# Nanobody Mutations at an Interface with Succinate Dehydrogenase

Target, succinate dehydrogenase (possibly a single domain): MRKILLLTLLLAACSTQSQDAIARGAARSTVTKIVVDRFPGAPVEPVLDCVIDNASATQIYALAADTIGGPTESSIQIVADVVQKPETITCLSTTGLAAVLSGAGA

Starting nanobody, numbered sequentially along the chain: QVQLQESGGGLVQAGGSLRLSCKASGITLSTYWVTWYRQAPGKERELVALILSGGTTYTVDSVKGRFTISRDNVQNTVYLEMNNLKPEDTAVYYCNAYNFLSAPHYWGQGTQVTVSS

A model of the two together, with the target as the first chain:
């Protein structure tokens, strides 16, 4: 019983970590499509880092759900909400990317 | 028909102040991201300040503490308050309104700001 309990705890820990990594990767795919479309000419990877790093877990899973079939209006709204957070603005401005917030490109 | 009209530019001596206005018709600016750009002769257009639809603002370091962006939703107008003006602030100033959700951009025709030494 103790060995089965220990194995169950290990599987649960790996499952949670794997779900987060898969969700974050899928969310990056959805956000990439939105960033390319809404921020033409932006350096995509640093913008994605700022968005993903400042999104809540709930927002990450919602974005991940849109990886297949393209971004929905709700995913576009999630990116708009995250980009407008003070933390995200700080991330973008610290990396010299605040011009992305204008929507006119970098 | 959507229009953005800049006003408030002019000739001012160094150390002076101006307030630029960007008044909109045909759209409601409170749902838009509004940005002030400037372009000096022979230079690329550069971002100066922005206000997001949620009200958060950003101002570039070169004008931080001197320029303030604000919005009056009742008058459907965005302002750029420019204090302690310097000759290097001389440029044509443009406002841009961007709706991130639907992706249209609208531009004003610009207003000239000239700061004499």
């Amino acid at each position: 019983m103790r060995k089965i309990l220990l194995l169950t705890l290990l599987l649960a820990a790996c499952s949670t970590q794997s779900q987060d990594a898969i969700a974050r990767g899928a969310a990056r795919s959805t956000v990439t499509k939105i960033v390319v479309d809404r921020f033409p000419g932006a350096p995509v990877e640093p913008v994605l880092d700022c968005v993903i790093d400042n999104a809540s877990a709930t927002q990450i899973y919602a974005l991940a759900a849109d990886t297949i079939g393209g971004p929905t209006e709700s995913s576009i709204q999630i990116v708009a909400d995250v980009v407008q957070k003070p933390e995200t603005i700080t991330c973008l401005s610290t990396t010299g990317l605040a011009a992305v917030l204008s929507g006119a490109g970098a | 028909q959507v229009q953005l009209q800049e006003s408030g530019g002019g000739l001012v001596q160094a150390g002076g102040s101006l307030r630029l206005s960007c008044k909109a018709s045909g759209i409601t600016l409170s749902t838009y991201w509004v940005t002030w750009y400037r372009q000096a002769p022979g230079k690329e257009r550069e971002l100066v300040a922005l206000i997001l639809s949620g009200g958060t603002t950003y101002t570039v370091d070169s004008v931080k503490g001197r320029f303030t962006i604000s919005r009056d939703n009742v008058q459907n107008t965005v302002y750029l308050e420019m204090n302690n003006l310097k000759p290097e602030d001389t440029a044509v100033y443009y406002c841009n309104a961007y709706n991130f959700l639907s992706a249209p951009h609208y531009w004003g025709q610009g207003t000239q700001v000239t700061v004499s030494s």

Nothing here was measured in the laboratory; all structures and effects on binding are computational predictions.

## W33F and S53T

The binder's Trp33, in CDR1, lay against the target's Phe39, Val83, Gln84 and Leu101, while Ser53, in CDR2, hydrogen-bonded to Gln84. Predicted affinity fell sharply when both were mutated, and the starting design remained the parent sequence, the best so far. The variant could not be placed reliably on the target, and the contacts did not explain why such conservative mutations cost so much.

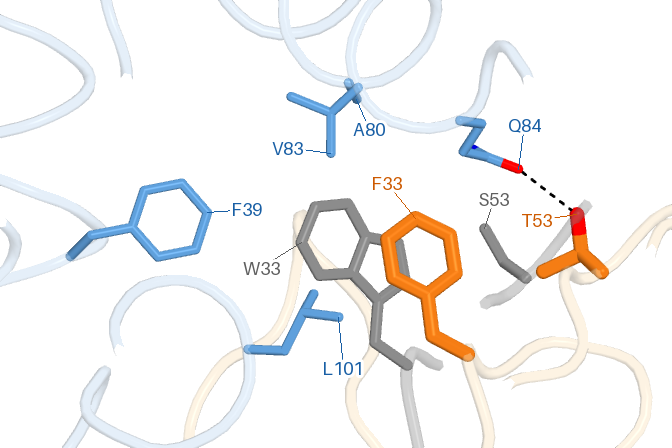
W33F and S53T near target Phe39, Val83, Gln84 and Leu101, with old side chains gray, new ones orange and target residues blue. Only one of the repeated predictions is pictured each time, with dashes for its possible hydrogen bonds; the discussion ignores those that don't recur across predictions.

## F100D

Phe100, in CDR3, nestled among the target's Ile34, Arg38, Phe39, Ile76, Val79 and Ala80, and its backbone hydrogen-bonded to Arg38. Aspartate here was expected to hurt binding severely and was discarded. No dependable binding mode emerged. Despite the nearby arginine, a short, charged side chain probably could not replace an aromatic ring in such hydrophobic surroundings.

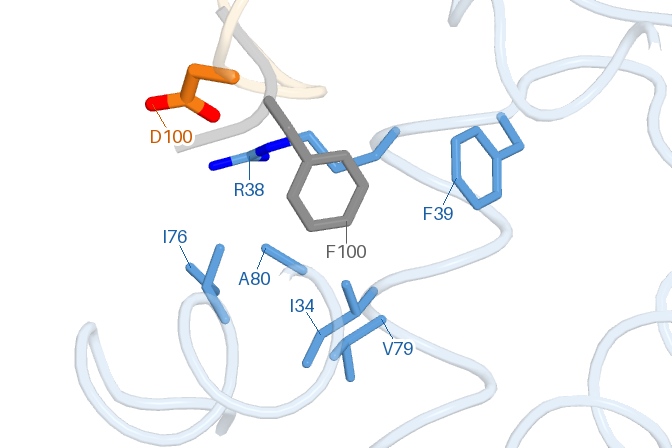
F100D superposed on the parent pose, with target Ile34, Arg38, Phe39 and Ile76.

## S53P and H105E

This variant replaced Ser53, the partner of target Gln84, and His105, a CDR3 residue resting on target Ala104. Predicted affinity dropped steeply, so neither mutation was kept. The complex was poorly defined. Proline lacks serine's hydroxyl and restricts the backbone, while glutamate adds a charge; either might have been responsible.

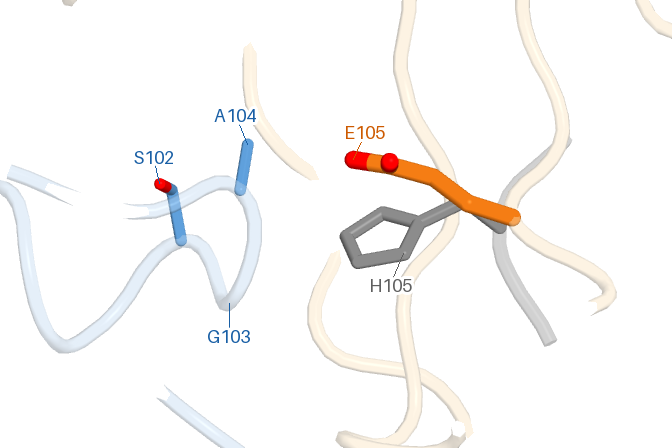
H105E superposed on the parent pose, beside target Ser102, Gly103 and Ala104.

## Y98V and F100N

Both aromatic residues belonged to CDR3: Tyr98 hydrogen-bonded to the backbone of target Arg38, and Phe100 filled the hydrophobic site beside it. The pair of mutations was expected to hurt greatly, and the parent sequence stood. No convincing pose was found. Valine has no polar group and asparagine offers little nonpolar surface, so each plausibly lacked what its site required.

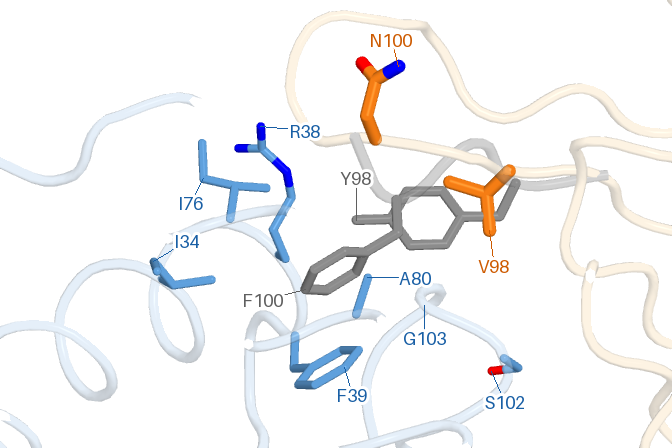
Y98V and F100N superposed on the parent pose, near target Ile34, Arg38, Phe39 and Ile76.

## L50I

The binder's Leu50, in CDR2, touched the target's Leu101. With isoleucine in its place, predicted affinity fell a long way, and leucine was retained. The variant's position on the target was uncertain. Because these residues are isomers, shape was the likely issue: isoleucine branches closer to the backbone and may have fitted poorly.

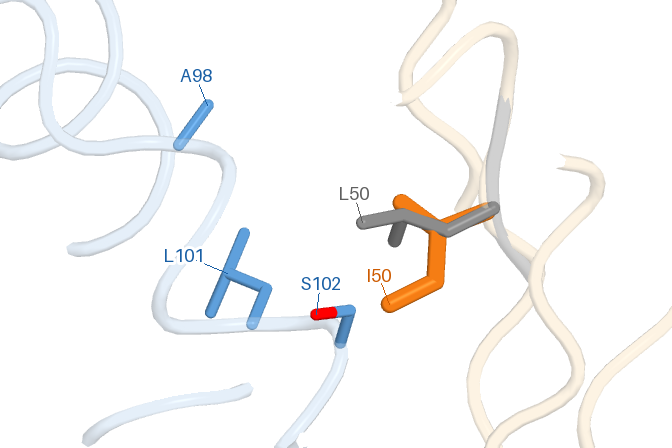
L50I superposed on the parent pose, with target Ala98, Leu101 and Ser102.

## S53T and P104E

Ser53 hydrogen-bonded to target Gln84, whereas the binder's Pro104, in CDR3, made no lasting contact with the target. Predicted affinity rose sharply, and this variant became the parent sequence. Thr53 kept the side-chain hydrogen bond and also engaged Gln84 through its backbone, perhaps because its branched side chain steadied the loop. Glu104 found no steady partner, but an indirect effect on CDR3 was possible, so neither mutation could be credited alone.

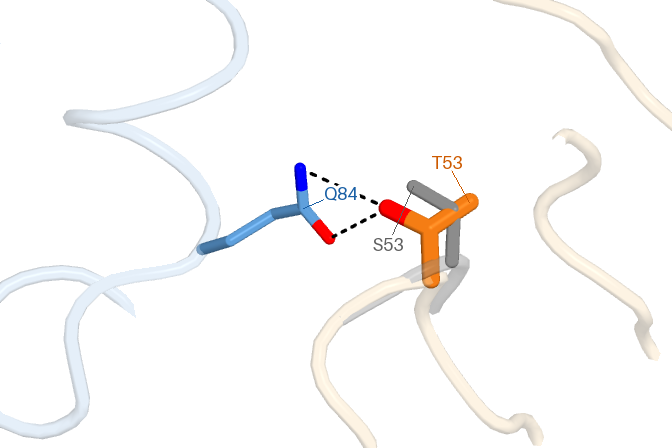
S53T beside target Gln84.

## W33Y and L52Q

Trp33 still covered the target's Phe39, Val83, Gln84 and Leu101, and Leu52, in CDR2, leaned on Gln84 and Ile89. Mutating them together was expected to hurt badly, and the variant was set aside. It gave no trustworthy pose. Both replacements brought new polar groups to largely nonpolar contacts, which may have been unfavorable.

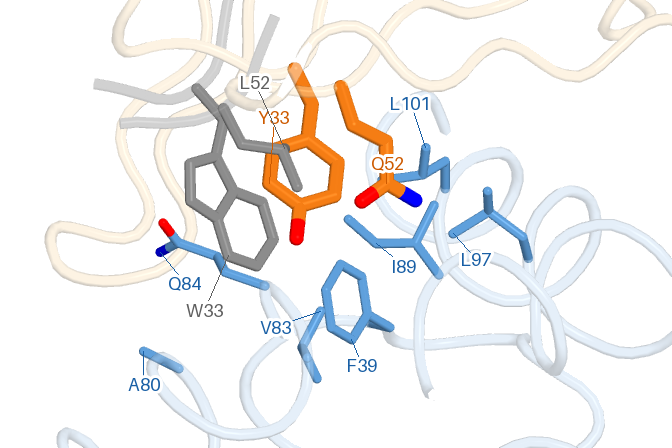
W33Y and L52Q near target Phe39, Val83, Gln84, Ile89 and Leu101.

## Y98I

In this parent sequence, Tyr98 touched target Phe39 as well as hydrogen-bonding to the Arg38 backbone. Isoleucine brought a large fall in predicted affinity and was not adopted. The binding geometry was left unresolved. Hydrophobicity alone seemed insufficient here, presumably because tyrosine's reach, ring or hydroxyl was needed.

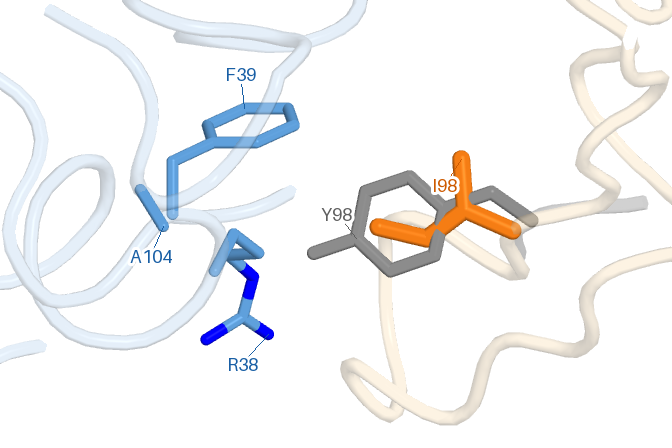
Y98I with target Arg38, Phe39 and Ala104.

## W33F

Here the only mutation was at Trp33, whose indole spanned target Phe39, Val83, Gln84 and Leu101. Phenylalanine was expected to help, and it entered the parent sequence. The smaller ring touched just Val83 and Gln84, so a better fit may have mattered more than a broader footprint. This variant differed from the first one, W33F with S53T, only by Glu104. That distinction pointed to a role for position 104 that direct contacts did not explain.

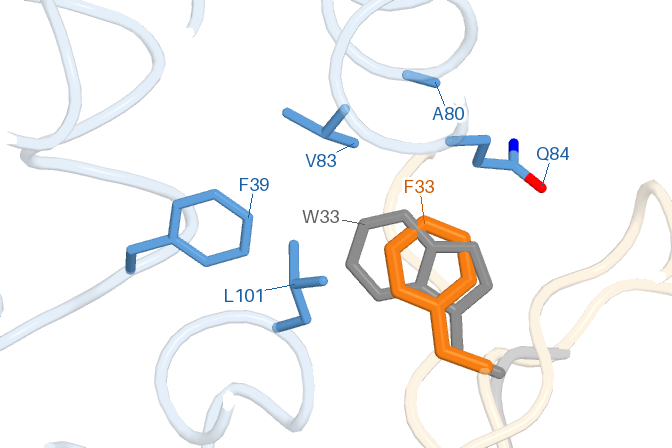
W33F with target Phe39, Val83, Gln84 and Leu101.

## T53S and N96F

Thr53 held target Gln84 through side chain and backbone, while Asn96, at the base of CDR3, only grazed target Ser102 and Ala104. Predicted affinity fell heavily, leaving the parent sequence unchanged. Ser53 kept the side-chain hydrogen bond but not the backbone one, and Phe96 reached target Gly105. The looser hold on Gln84, crowding by the new ring, or both could have accounted for the loss.

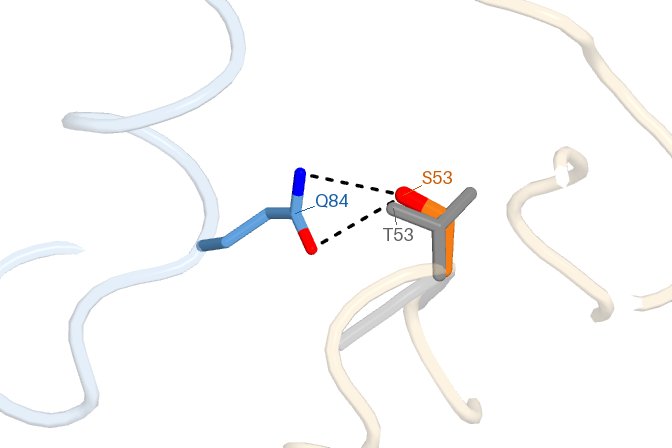
T53S beside target Gln84.

## T56Y and F100I

Thr56, in CDR2, hydrogen-bonded to the backbone of target Gln84 and touched Pro86; Phe100 occupied its hydrophobic site. This combination was expected to hurt substantially and was dropped. Tyr56 lay against Pro86 and Ile89 without the hydrogen bond. Ile100 kept its backbone bond and contacts with Arg38, Phe39 and Ala80, but no longer reached Ile34, Ile76 or Val79. A new hydrogen bond from binder His105 to the target's Gly103 backbone apparently could not offset these losses.

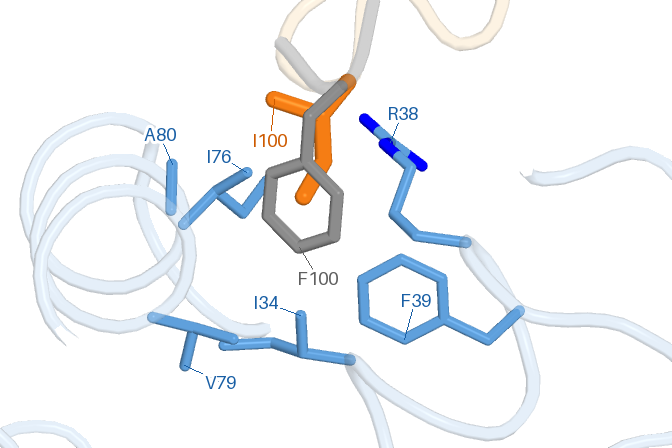
F100I among target Ile34, Arg38, Phe39, Ile76, Val79 and Ala80.

## F33Y

Phe33 rested on target Val83 and Gln84, and this mutation added only a hydroxyl to its ring. Predicted affinity fell markedly, so phenylalanine stayed. Tyr33 merely brushed the target's Ala80, Val83, Gln84 and Leu101, and Thr53 lost its backbone bond to Gln84. Binder Leu52 did gain contact with target Leu101, and His105 bonded to the target's Gly103 backbone. The hydroxyl probably suited this nonpolar patch poorly and shifted the neighboring loop.

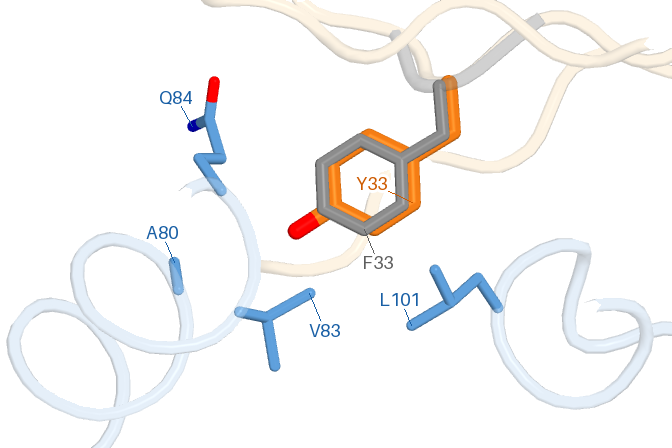
F33Y with target Ala80, Val83, Gln84 and Leu101.

## G54T and N96T

Gly54, in CDR2, hydrogen-bonded through its backbone to target Gln84, and Asn96 skimmed target Ser102 and Ala104. With threonine at both positions, predicted affinity rose, and both mutations passed into the parent sequence. Thr54 preserved the backbone bond and added side-chain contact with Gln84, although Thr56 lost its bond to that residue's backbone. Thr96 made only glancing contact with Ser102. Closer packing around Gln84 was a plausible cause, but the mutations were not tested separately.

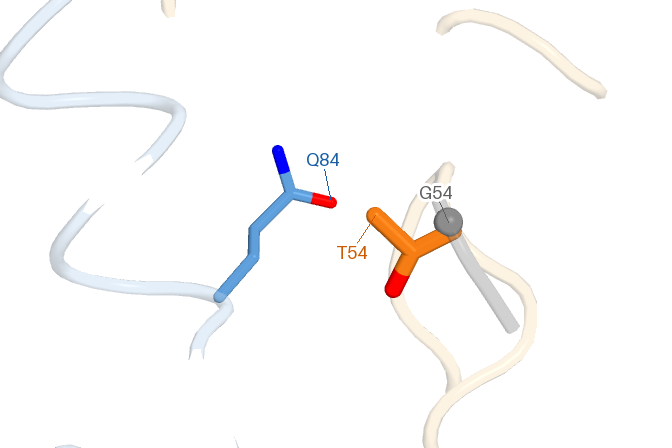
G54T beside target Gln84.

## L101A

The binder's Leu101, in CDR3, lay on target Ile76 and Gln77 while its backbone hydrogen-bonded to Arg38. Trimming it to alanine was expected to hurt a great deal, and leucine was kept. The backbone bond survived, but the side-chain contacts disappeared. The hydrogen bond thus seemed to need support from nonpolar packing against the neighboring helix.

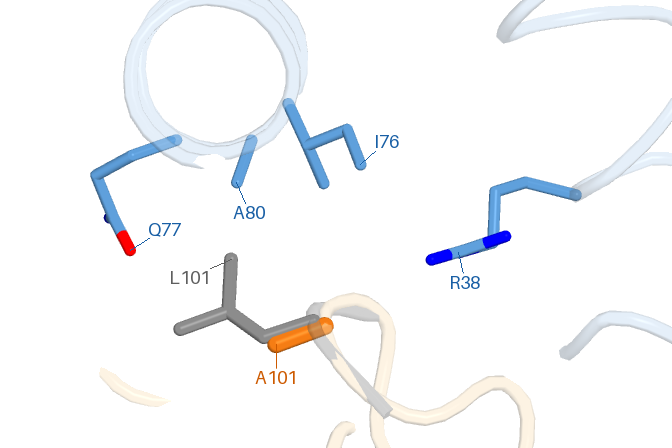
Binder L101A with target Arg38, Ile76, Gln77 and Ala80.

## Y98I

By now Tyr98 touched target Arg38, Ser102 and Gly103, still hydrogen-bonding to the Arg38 backbone. In this background too, isoleucine sent predicted affinity far down and was rejected. Again no reliable complex formed in the model. The same result in different parent sequences strengthened the inference that a branched aliphatic side chain could not do tyrosine's job.

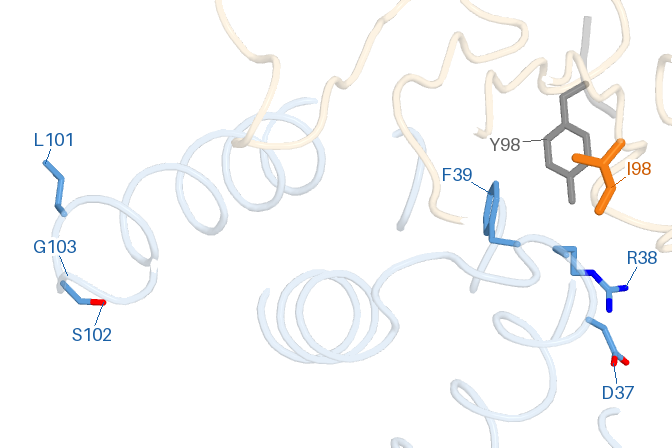
Y98I near target Arg38, Phe39, Ser102 and Gly103.

## L52V and F100L

Leu52 contacted target Gln84 and Ile89, and Phe100 reached across its site to Ile34, Ile76 and Val79. The smaller replacements were expected to hurt considerably and were not carried forward. Val52 kept the same partners, whereas Leu100, like isoleucine earlier, retained only Arg38, Phe39 and Ala80. Binder Phe33, Leu50 and Thr56 gained contact with target Leu101, Ala98 and Pro86, respectively, while Tyr98 stopped packing against Arg38. An underfilled site at position 100 was the likelier cause, though Val52 may have contributed.

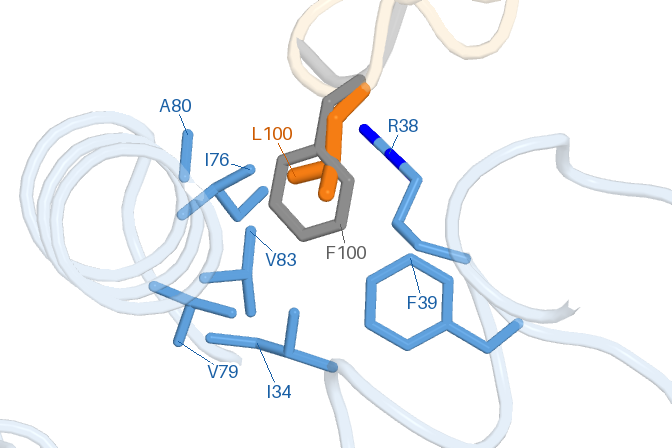
F100L among target Ile34, Arg38, Phe39, Ile76, Val79 and Ala80.

## F33I and A103W

Phe33 sat against target Val83 and Gln84, and the binder's Ala103, in CDR3, touched Arg38. Predicted affinity plunged for this variant, and the parent sequence was retained. Its pose was too uncertain to interpret. Losing the flat ring at position 33 or forcing a bulky indole against Arg38 could each have disturbed the fit.

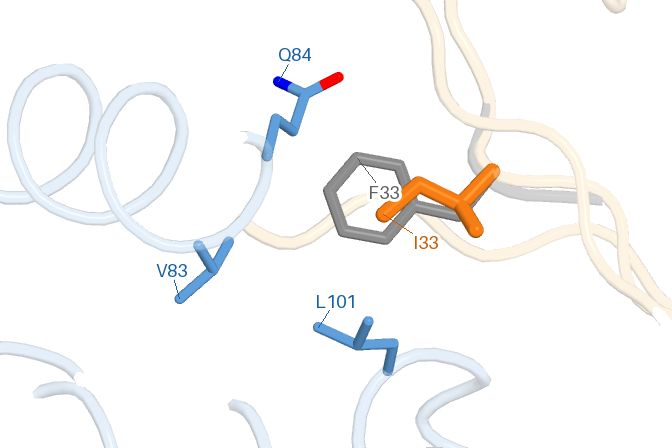
F33I superposed on the parent pose, with target Val83, Gln84 and Leu101.

## F33A and T35N

These mutations both lay in CDR1, where Phe33 met target Val83 and Gln84 and Thr35 met target Ser102. Together they were expected to hurt severely, and neither was adopted. No well-defined complex resulted. Alanine probably left a gap where the ring had been, while asparagine's own effect remained unknown.

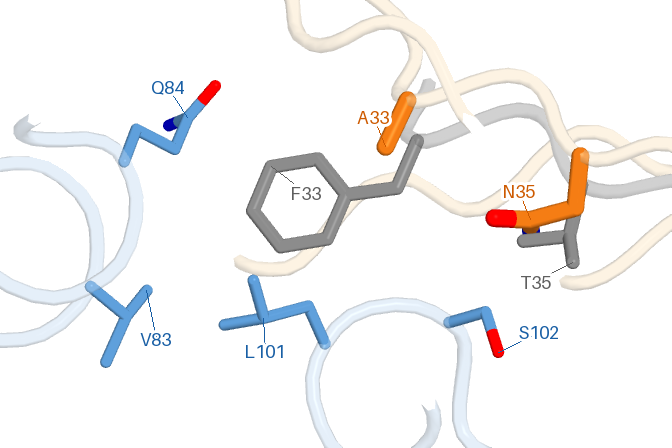
F33A and T35N near target Val83, Gln84, Leu101 and Ser102.

## Y58D and Y98L

Tyr58, in CDR2, covered target Ile89, Ser93 and Ala98, while Tyr98 bridged the Arg38 region and the target's Ser102 and Gly103. A steep fall in predicted affinity ruled this variant out. It could not be positioned with any certainty. Aspartate would have faced a mostly nonpolar surface, and leucine lacked tyrosine's ring and hydroxyl, so both mutations were plausible liabilities.

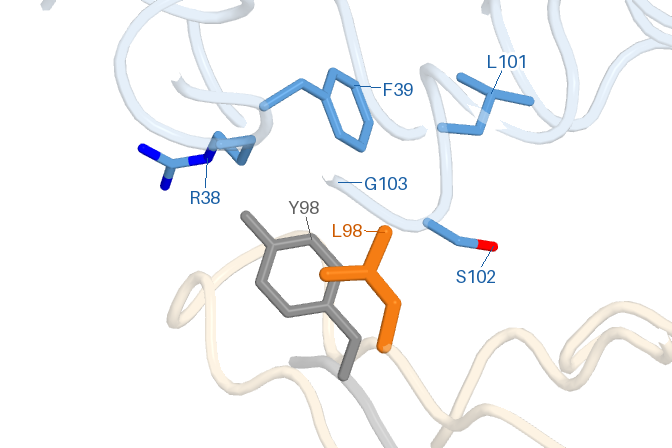
Y98L near target Arg38, Phe39, Ser102 and Gly103.

## The final design

The best design carried W33F, S53T, G54T, N96T and P104E. Its predicted affinity was far above that of the starting nanobody, and its interface was modelled with confidence.

Final sequence: QVQLQESGGGLVQAGGSLRLSCKASGITLSTYFVTWYRQAPGKERELVALILTTGTTYTVDSVKGRFTISRDNVQNTVYLEMNNLKPEDTAVYYCTAYNFLSAEHYWGQGTQVTVSS

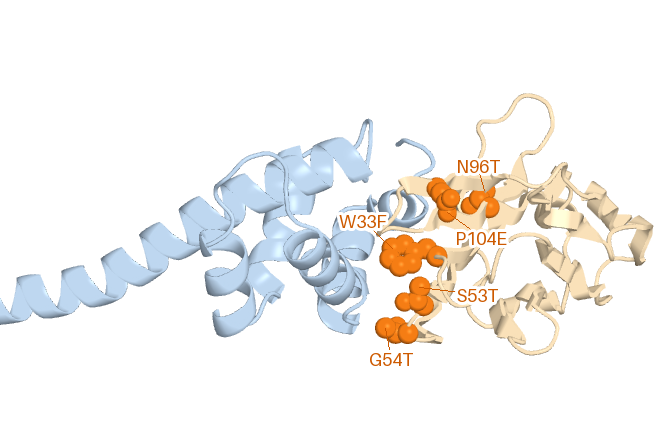
The whole final complex, with the target pale blue, the binder pale orange and side chains that differ from the start as orange spheres.

## What the predictions favored

Around target Arg38, the predictions favored a CDR3 that combined hydrogen bonds with close packing. Tyr98 bonded to the Arg38 backbone, Phe100 filled the site lined by Ile34, Phe39, Ile76, Val79 and Ala80, and binder Leu101 covered Ile76 and Gln77. Every variant that removed either aromatic ring or shortened this leucine lost much predicted affinity.

Around target Gln84, they favored an unadorned phenyl ring at position 33, ahead of tryptophan and well ahead of tyrosine. Threonines at 53 and 54 supplied hydrogen bonds and compact packing, although each arrived with a partner mutation. Glu104 and Thr96 were worth retaining as part of those pairs, despite little or no direct contact.

The rest of the modelled interface rested on Leu50 against target Leu101, Leu52 and Tyr58 against Ile89, and the framework's Leu47 against target Ala98 and Ala99. Framework Tyr37 and CDR3 His105 hydrogen-bonded to target Ser102.

The predictions argued against putting charged or polar groups on the hydrophobic patches, exchanging the key aromatic residues for aliphatic ones, and assuming that a similar side chain would fit: even isoleucine for Leu50 was expected to hurt greatly.